Design review of a minibinder against a DUF503 domain-containing protein

The target was a DUF503 domain-containing protein, or possibly one domain of it.

Target sequence: MALARMIVELRIPEAHSLKDRRQVVRSLKDRLRHGFNVSVAELDEAVLWQSATIGLVAISRSRDYLRGEMEIVEQAVTRMTDELGAVIEDCWWEFIEADANPDTGANPDTDPDTADQA

Starting binder sequence: NEEKSVTFEDEKGNTHTIPFEVDASGEHSLIGEELSLDEARELLALARQARSQADHGSEQFANLIGAIAAIKTYLKANQ

Every structure and binding outcome here came from computation rather than experiment.

(1) It seemed that I65->W, placed in the starting design, was highly unfavorable to predicted binding. I65, in the binder's second helix, had rested against target W92 and E94, whereas the mutant could not be placed reliably on the target. The much larger indole ring probably did not fit the space that isoleucine had occupied. The starting design remained the running best.

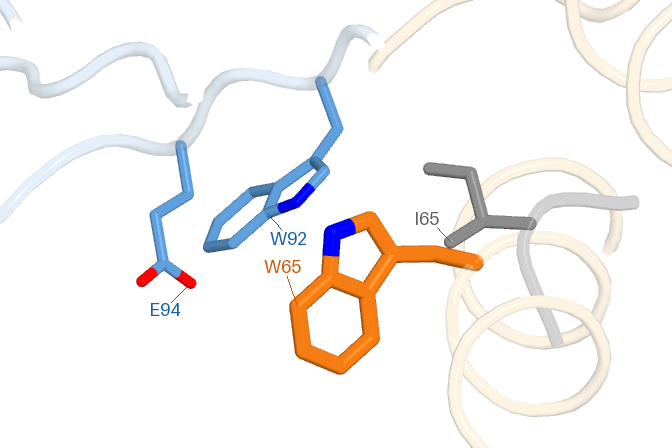
Binder I65->W beside target W92 and E94, with the old side chain in gray, the new one in orange and target residues in blue. Only one of the repeated predictions is pictured each time, with dashes for its possible hydrogen bonds; the discussion ignores those that don't recur across predictions.

(2) A replacement was made in the binder: E2->M. The predicted outcome for binding was essentially no change. E2, on the first strand, had only grazed target A118, and methionine made no lasting contact. Trading a charge for a hydrophobic side chain apparently mattered little so far out on the margin, and the replacement was not kept.

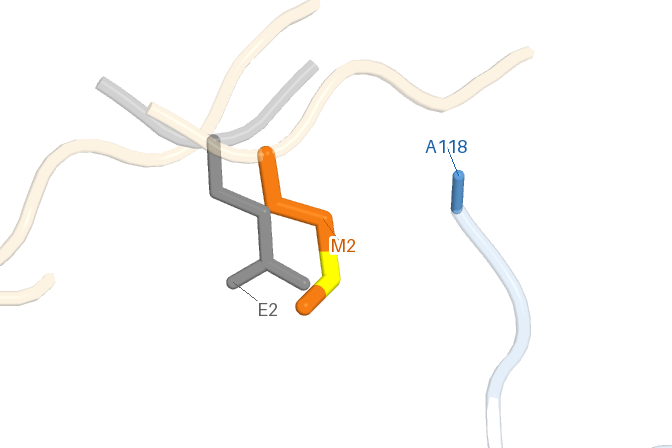
Binder E2->M, shown with target A118.

(3) With A62->V, modelled binding came out much weaker than for the running best. A62, in the second helix, had no stable contact with the target, yet the mutant lacked a dependable binding mode. Lost contacts at this position could not explain that. Valine's branched side chain may have crowded its neighbors or strained the helix.

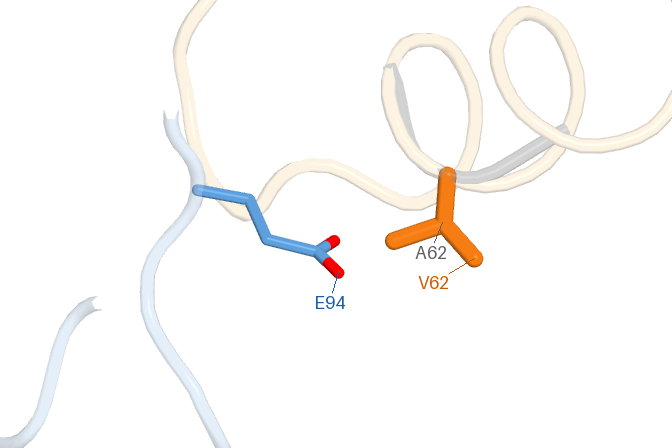
Binder A62->V overlaid on the earlier pose, near target E94.

(4) The combination R51->K/H56->I/I65->M/K72->R appeared highly unfavorable to predicted binding. In the running best, binder R51 on the first helix formed a salt bridge with target D90 and leaned on W92. Binder H56, in a loop, lay against target W93, while binder K72 on the second helix paired with target E9 and D90. Although both positive charges were preserved, no credible complex emerged. With the packing at binder position 65 altered too, no single replacement could be blamed.

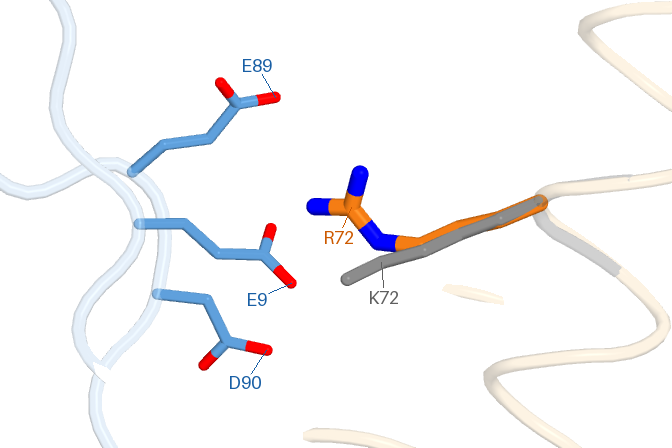
Binder K72->R overlaid on the earlier pose, with target E9, E89 and D90.

(5) The binder's loop received H56->K, and the computed outcome was no appreciable change in binding. Like histidine, lysine lay against target W93, and it added a hydrogen bond to that residue's backbone, while binder F61 lost its contact with W93. A long aliphatic stem ending in a hydrogen-bond donor seemed an adequate substitute for the imidazole ring. The running best kept H56.

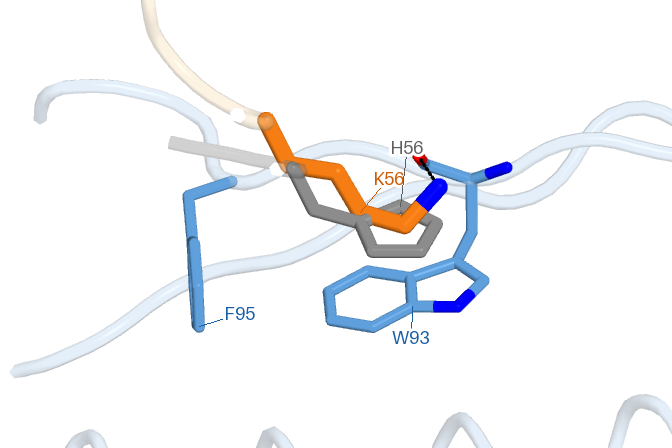
Binder H56->K beside target W93 and F95.

(6) With H56->S, predicted binding came out weaker than for the running best. Histidine had sat against target W93, but the serine mutant had no well-defined position on the target. Serine can form hydrogen bonds, so polarity alone was apparently insufficient. It probably lacked the reach and packing surface that histidine and lysine shared.

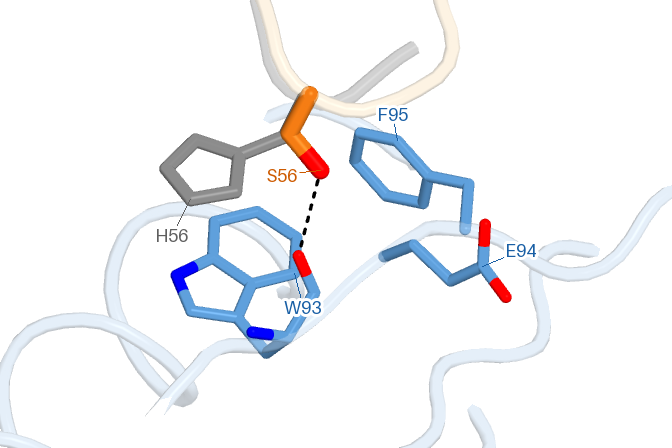
Binder H56->S with target W93, E94 and F95.

(7) It seemed that E2->D/D55->N/I65->T/K72->L, placed in the running best, was very unfavorable to modelled binding. No reliable complex was obtained. Binder E2 and loop residue D55 had merely brushed target A118 and R67, respectively. Leucine could not reproduce the salt bridges from binder K72 to target E9 and D90, and threonine put a hydroxyl where I65 had met target W92 and E94. Either was a plausible cause, but neither was isolated.

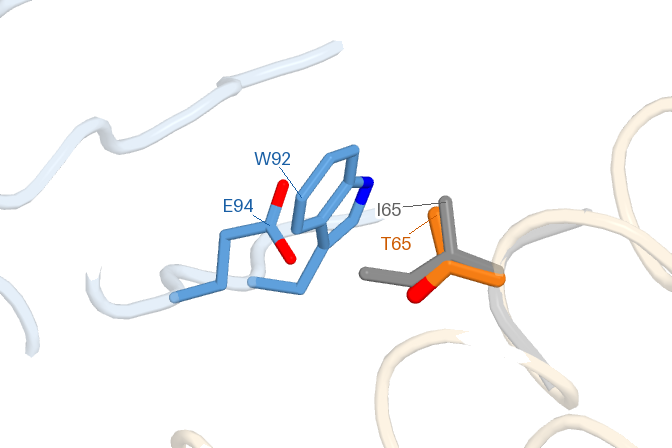
Binder I65->T overlaid on the earlier pose, beside target W92 and E94.

(8) The replacement G57->Q was made in the binder's loop, and the predicted outcome was a steep decline in binding. G57 had only skimmed target R63 and F95, and the mutant found no settled placement. Glycine may have allowed a backbone turn or a close approach that a residue with a side chain could not match.

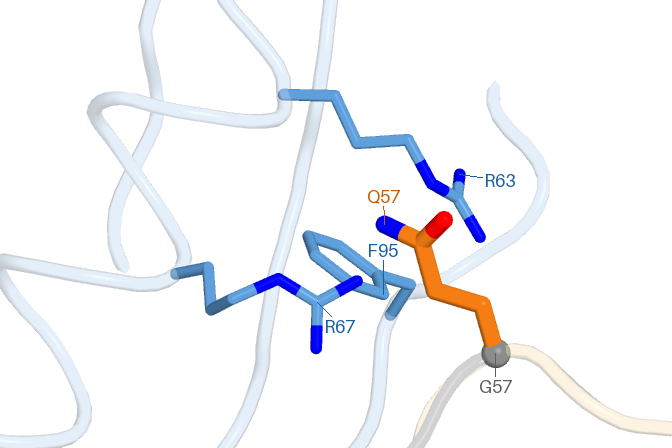
Binder G57->Q overlaid on the earlier pose, with target R63, R67 and F95.

(9) With H56->L, computed binding came out far weaker than for the running best. The arrangement in which this loop residue met target W93 gave way to an uncertain one. Leucine offers about as much bulk as histidine, but its side chain cannot form hydrogen bonds. Together with the lysine and serine mutants, this suggested that the position needed both reach and a polar group.

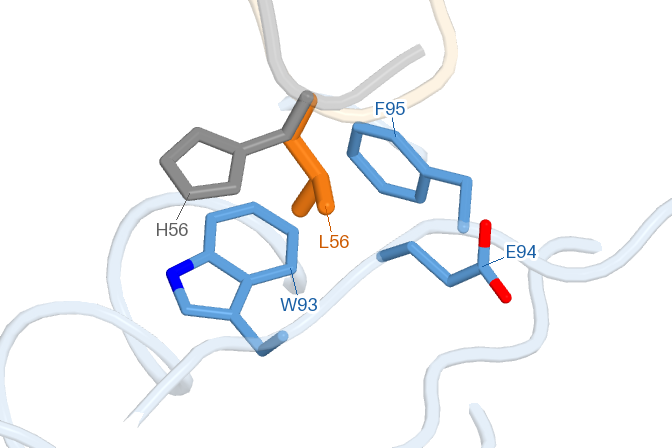
Binder H56->L overlaid on the earlier pose, with target W93, E94 and F95.

(10) Placed in the running best, I65->V appeared favorable to predicted binding. Valine kept the contact with target W92 and gave up the one with E94. Elsewhere, binder H56 gained packing against target F95, and binder F61 against target W92. Removing one carbon while retaining a branched hydrophobic side chain may have let the second helix and the loop settle more snugly on these aromatic residues. This mutant became the running best.

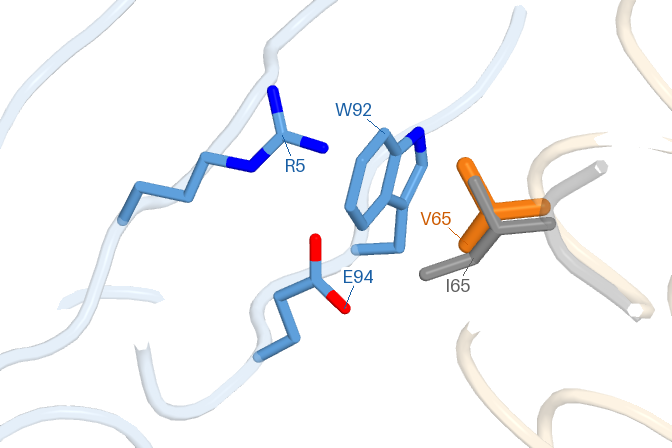
Binder I65->V among target R5, W92 and E94.

(11) The binder was given E33->S/H56->P/F61->E/V65->I, and the modelled outcome was a large decline in binding. No trustworthy complex remained. Binder E33, in a loop, had made no lasting contact, but H56 had packed against and hydrogen-bonded to target W93 and F95. Proline has neither a side-chain donor nor a backbone NH. Glutamate at binder position 61 put a negative charge where phenylalanine had touched target W92, W93 and the acidic E94, and isoleucine undid the previous replacement. These possible costs could not be separated.

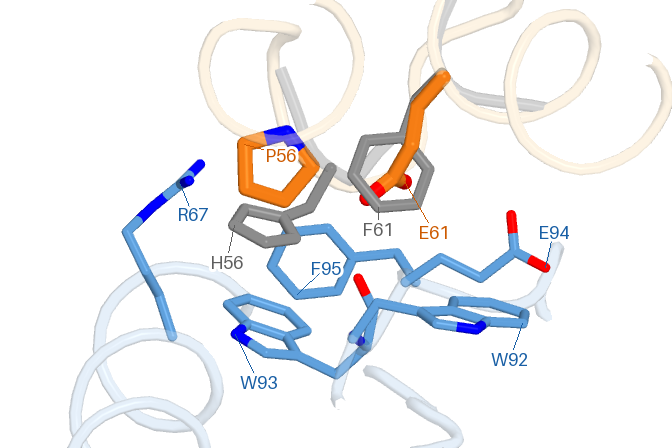
Binder H56->P/F61->E overlaid on the earlier pose, with target R67, W92, W93, E94 and F95.

(12) With G57->N, binding was predicted to be much weaker than for the running best. Glycine's contact with target R63 and F95 had been slight, yet the mutant could not be positioned with confidence. Asparagine often substitutes for glycine in turns, so its faring like glutamine hinted that this part of the loop had little room for a side chain.

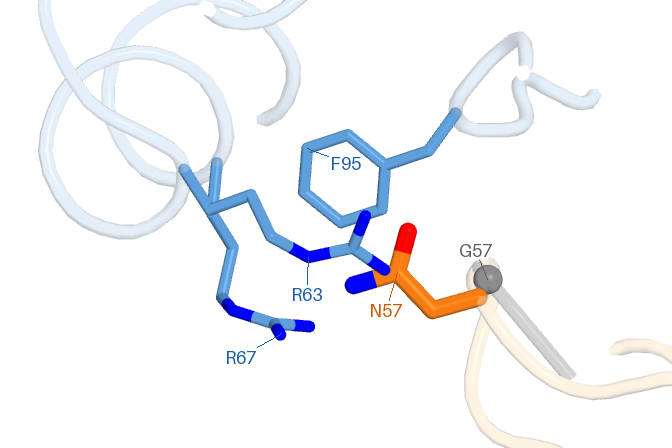
Binder G57->N overlaid on the earlier pose, near target R63, R67 and F95.

(13) It seemed that S36->T/L46->K/S52->K/F61->H, placed in the running best, was highly favorable to predicted binding. Binder position 36, in a loop, and positions 46 and 52, in the first helix, made no persistent target contact before or after. In the second helix, F61 had touched target W92, W93 and E94, whereas H61 touched only E94. Binder H56 gained a hydrogen bond to target W93 and another from its own backbone to target R67. The smaller, polar ring may have suited E94 and let the loop settle, and the lysines may have complemented the target's acidic residues from a distance. No replacement was tested alone, and all four were carried into the new running best.

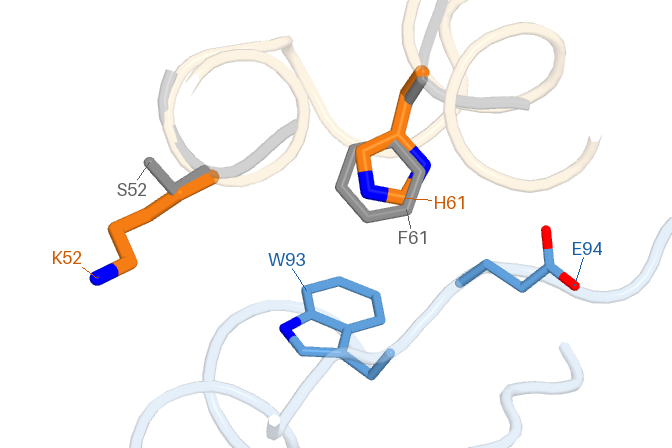
Binder F61->H/S52->K with target W93 and E94, the old binder overlaid on the new pose.

(14) A replacement was made in the binder's first helix: R48->S. The computed outcome for binding was a decline. R48 had formed salt bridges with target E9 and D90 and rested against D90, while the short, neutral serine held no stable contact. Binder K72 picked up a salt bridge to D90, but this apparently did not compensate for a guanidinium group that engaged both carboxylates. R48 was retained.

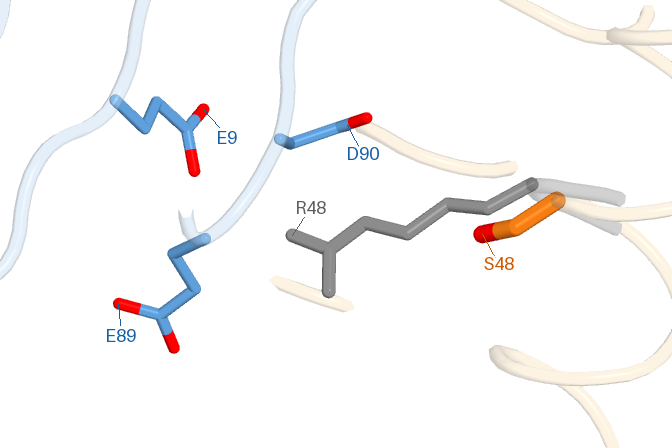
Binder R48->S with target E9, E89 and D90.

(15) With N1->D/R48->E/R51->H/V65->I, predicted binding came out far weaker than for the running best. The mutant had no convincing placement. Binder N1 had made no regular contact, but R48 had paired with target E9 and D90, and R51 had paired with D90 while leaning on target W92. Glutamate probably repelled this acidic patch, and a shorter, mostly neutral histidine was unlikely to preserve a salt bridge. The return to isoleucine at binder position 65 may have added to the cost, though the individual shares were unknown.

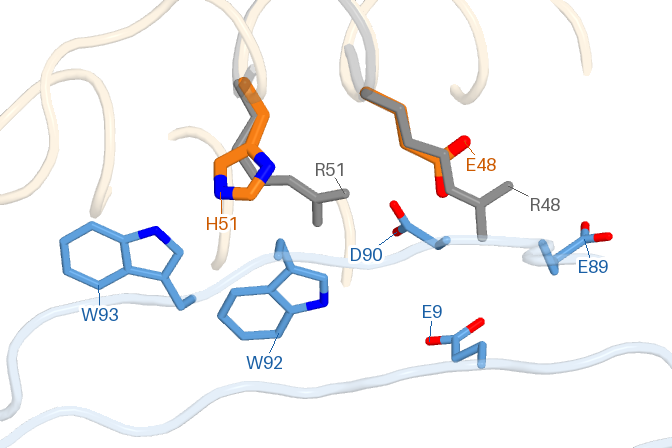
Binder R48->E/R51->H overlaid on the earlier pose, with target E9, E89, D90, W92 and W93.

(16) In the running best, H56->Y appeared very unfavorable to modelled binding. Histidine had nestled against target W93 and F95, with hydrogen bonds to W93 and R67. The mutant bound in a different computed orientation, in which tyrosine instead lay against and hydrogen-bonded to target R11. Although tyrosine has both reach and a polar group, its larger ring and more distant hydroxyl probably did not fit the original site.

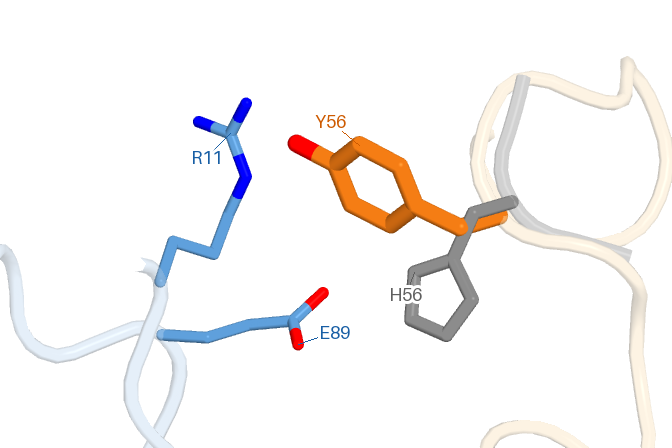
Binder H56->Y with target R11 and E89, the old binder overlaid on the new pose.

(17) The binder's second helix received V65->Y, and the predicted outcome was a sharp decline in binding. Tyrosine still rested on target W92, and binder H61 and the backbone of G57 gained hydrogen bonds to target E94. However, binder H56 lost its hydrogen bonds to target R67 and the W93 backbone. The bulky ring may have pushed the loop out of its seat, consistent with the result for tryptophan at this position. The replacement was not kept.

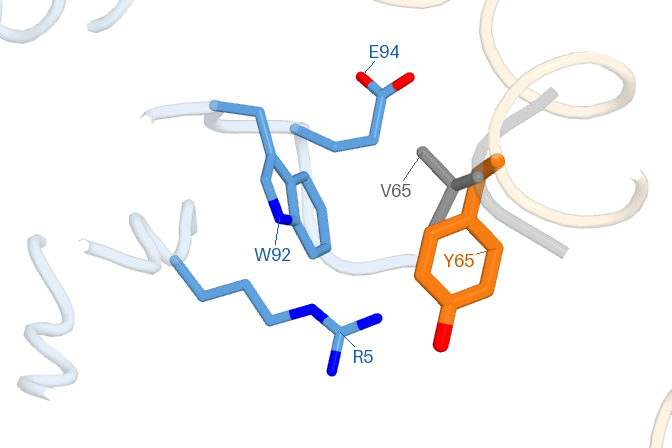
Binder V65->Y among target R5, W92 and E94.

The best design overall was mutant 13, which differed from the start by S36->T/L46->K/S52->K/F61->H/I65->V. Its predicted binding was far stronger than that of the starting design, and its interface was modelled with confidence.

Final binder sequence: NEEKSVTFEDEKGNTHTIPFEVDASGEHSLIGEELTLDEARELLAKARQARKQADHGSEQHANLVGAIAAIKTYLKANQ

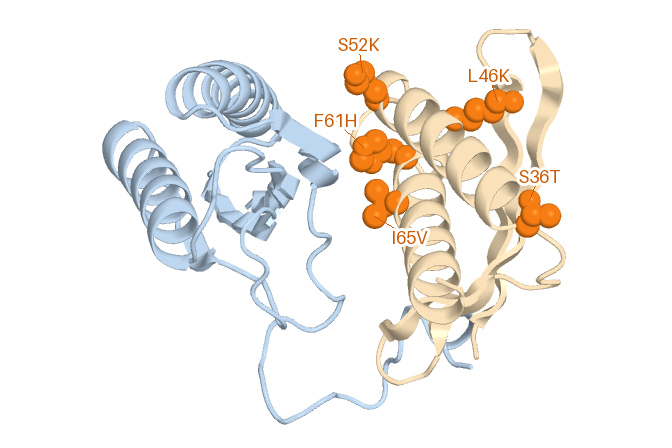
The whole final complex, with the target in pale blue, the binder in pale orange and side chains that differ from the start as orange spheres.

The predictions favored a binder that met two features of the target's strands: the acidic pair E9 and D90, and the largely aromatic stretch from W92 to F95. Long, positively charged side chains served the acidic pair. Binder R48 reached both residues, R51 paired with D90 while lying against W92, and K72 paired with E9. The evidence was clearest for R48, since R51 and K72 were replaced only in combinations.

Along the aromatic stretch, the predictions favored compact side chains. Histidine at binder position 56 combined packing against target W93 and F95 with hydrogen bonding, and only lysine matched it, in the starting design. Glycine was preferred at binder position 57, alanine at 62, and a small hydrophobic valine at 65, against target W92. Binder H61 lay against target E94 in the best design, although its own contribution was never isolated. The predictions argued against removing positive charge opposite the acidic pair, placing a large aromatic ring at binder position 65, enlarging G57 or A62, and putting a short, purely hydrophobic or oversized side chain at position 56.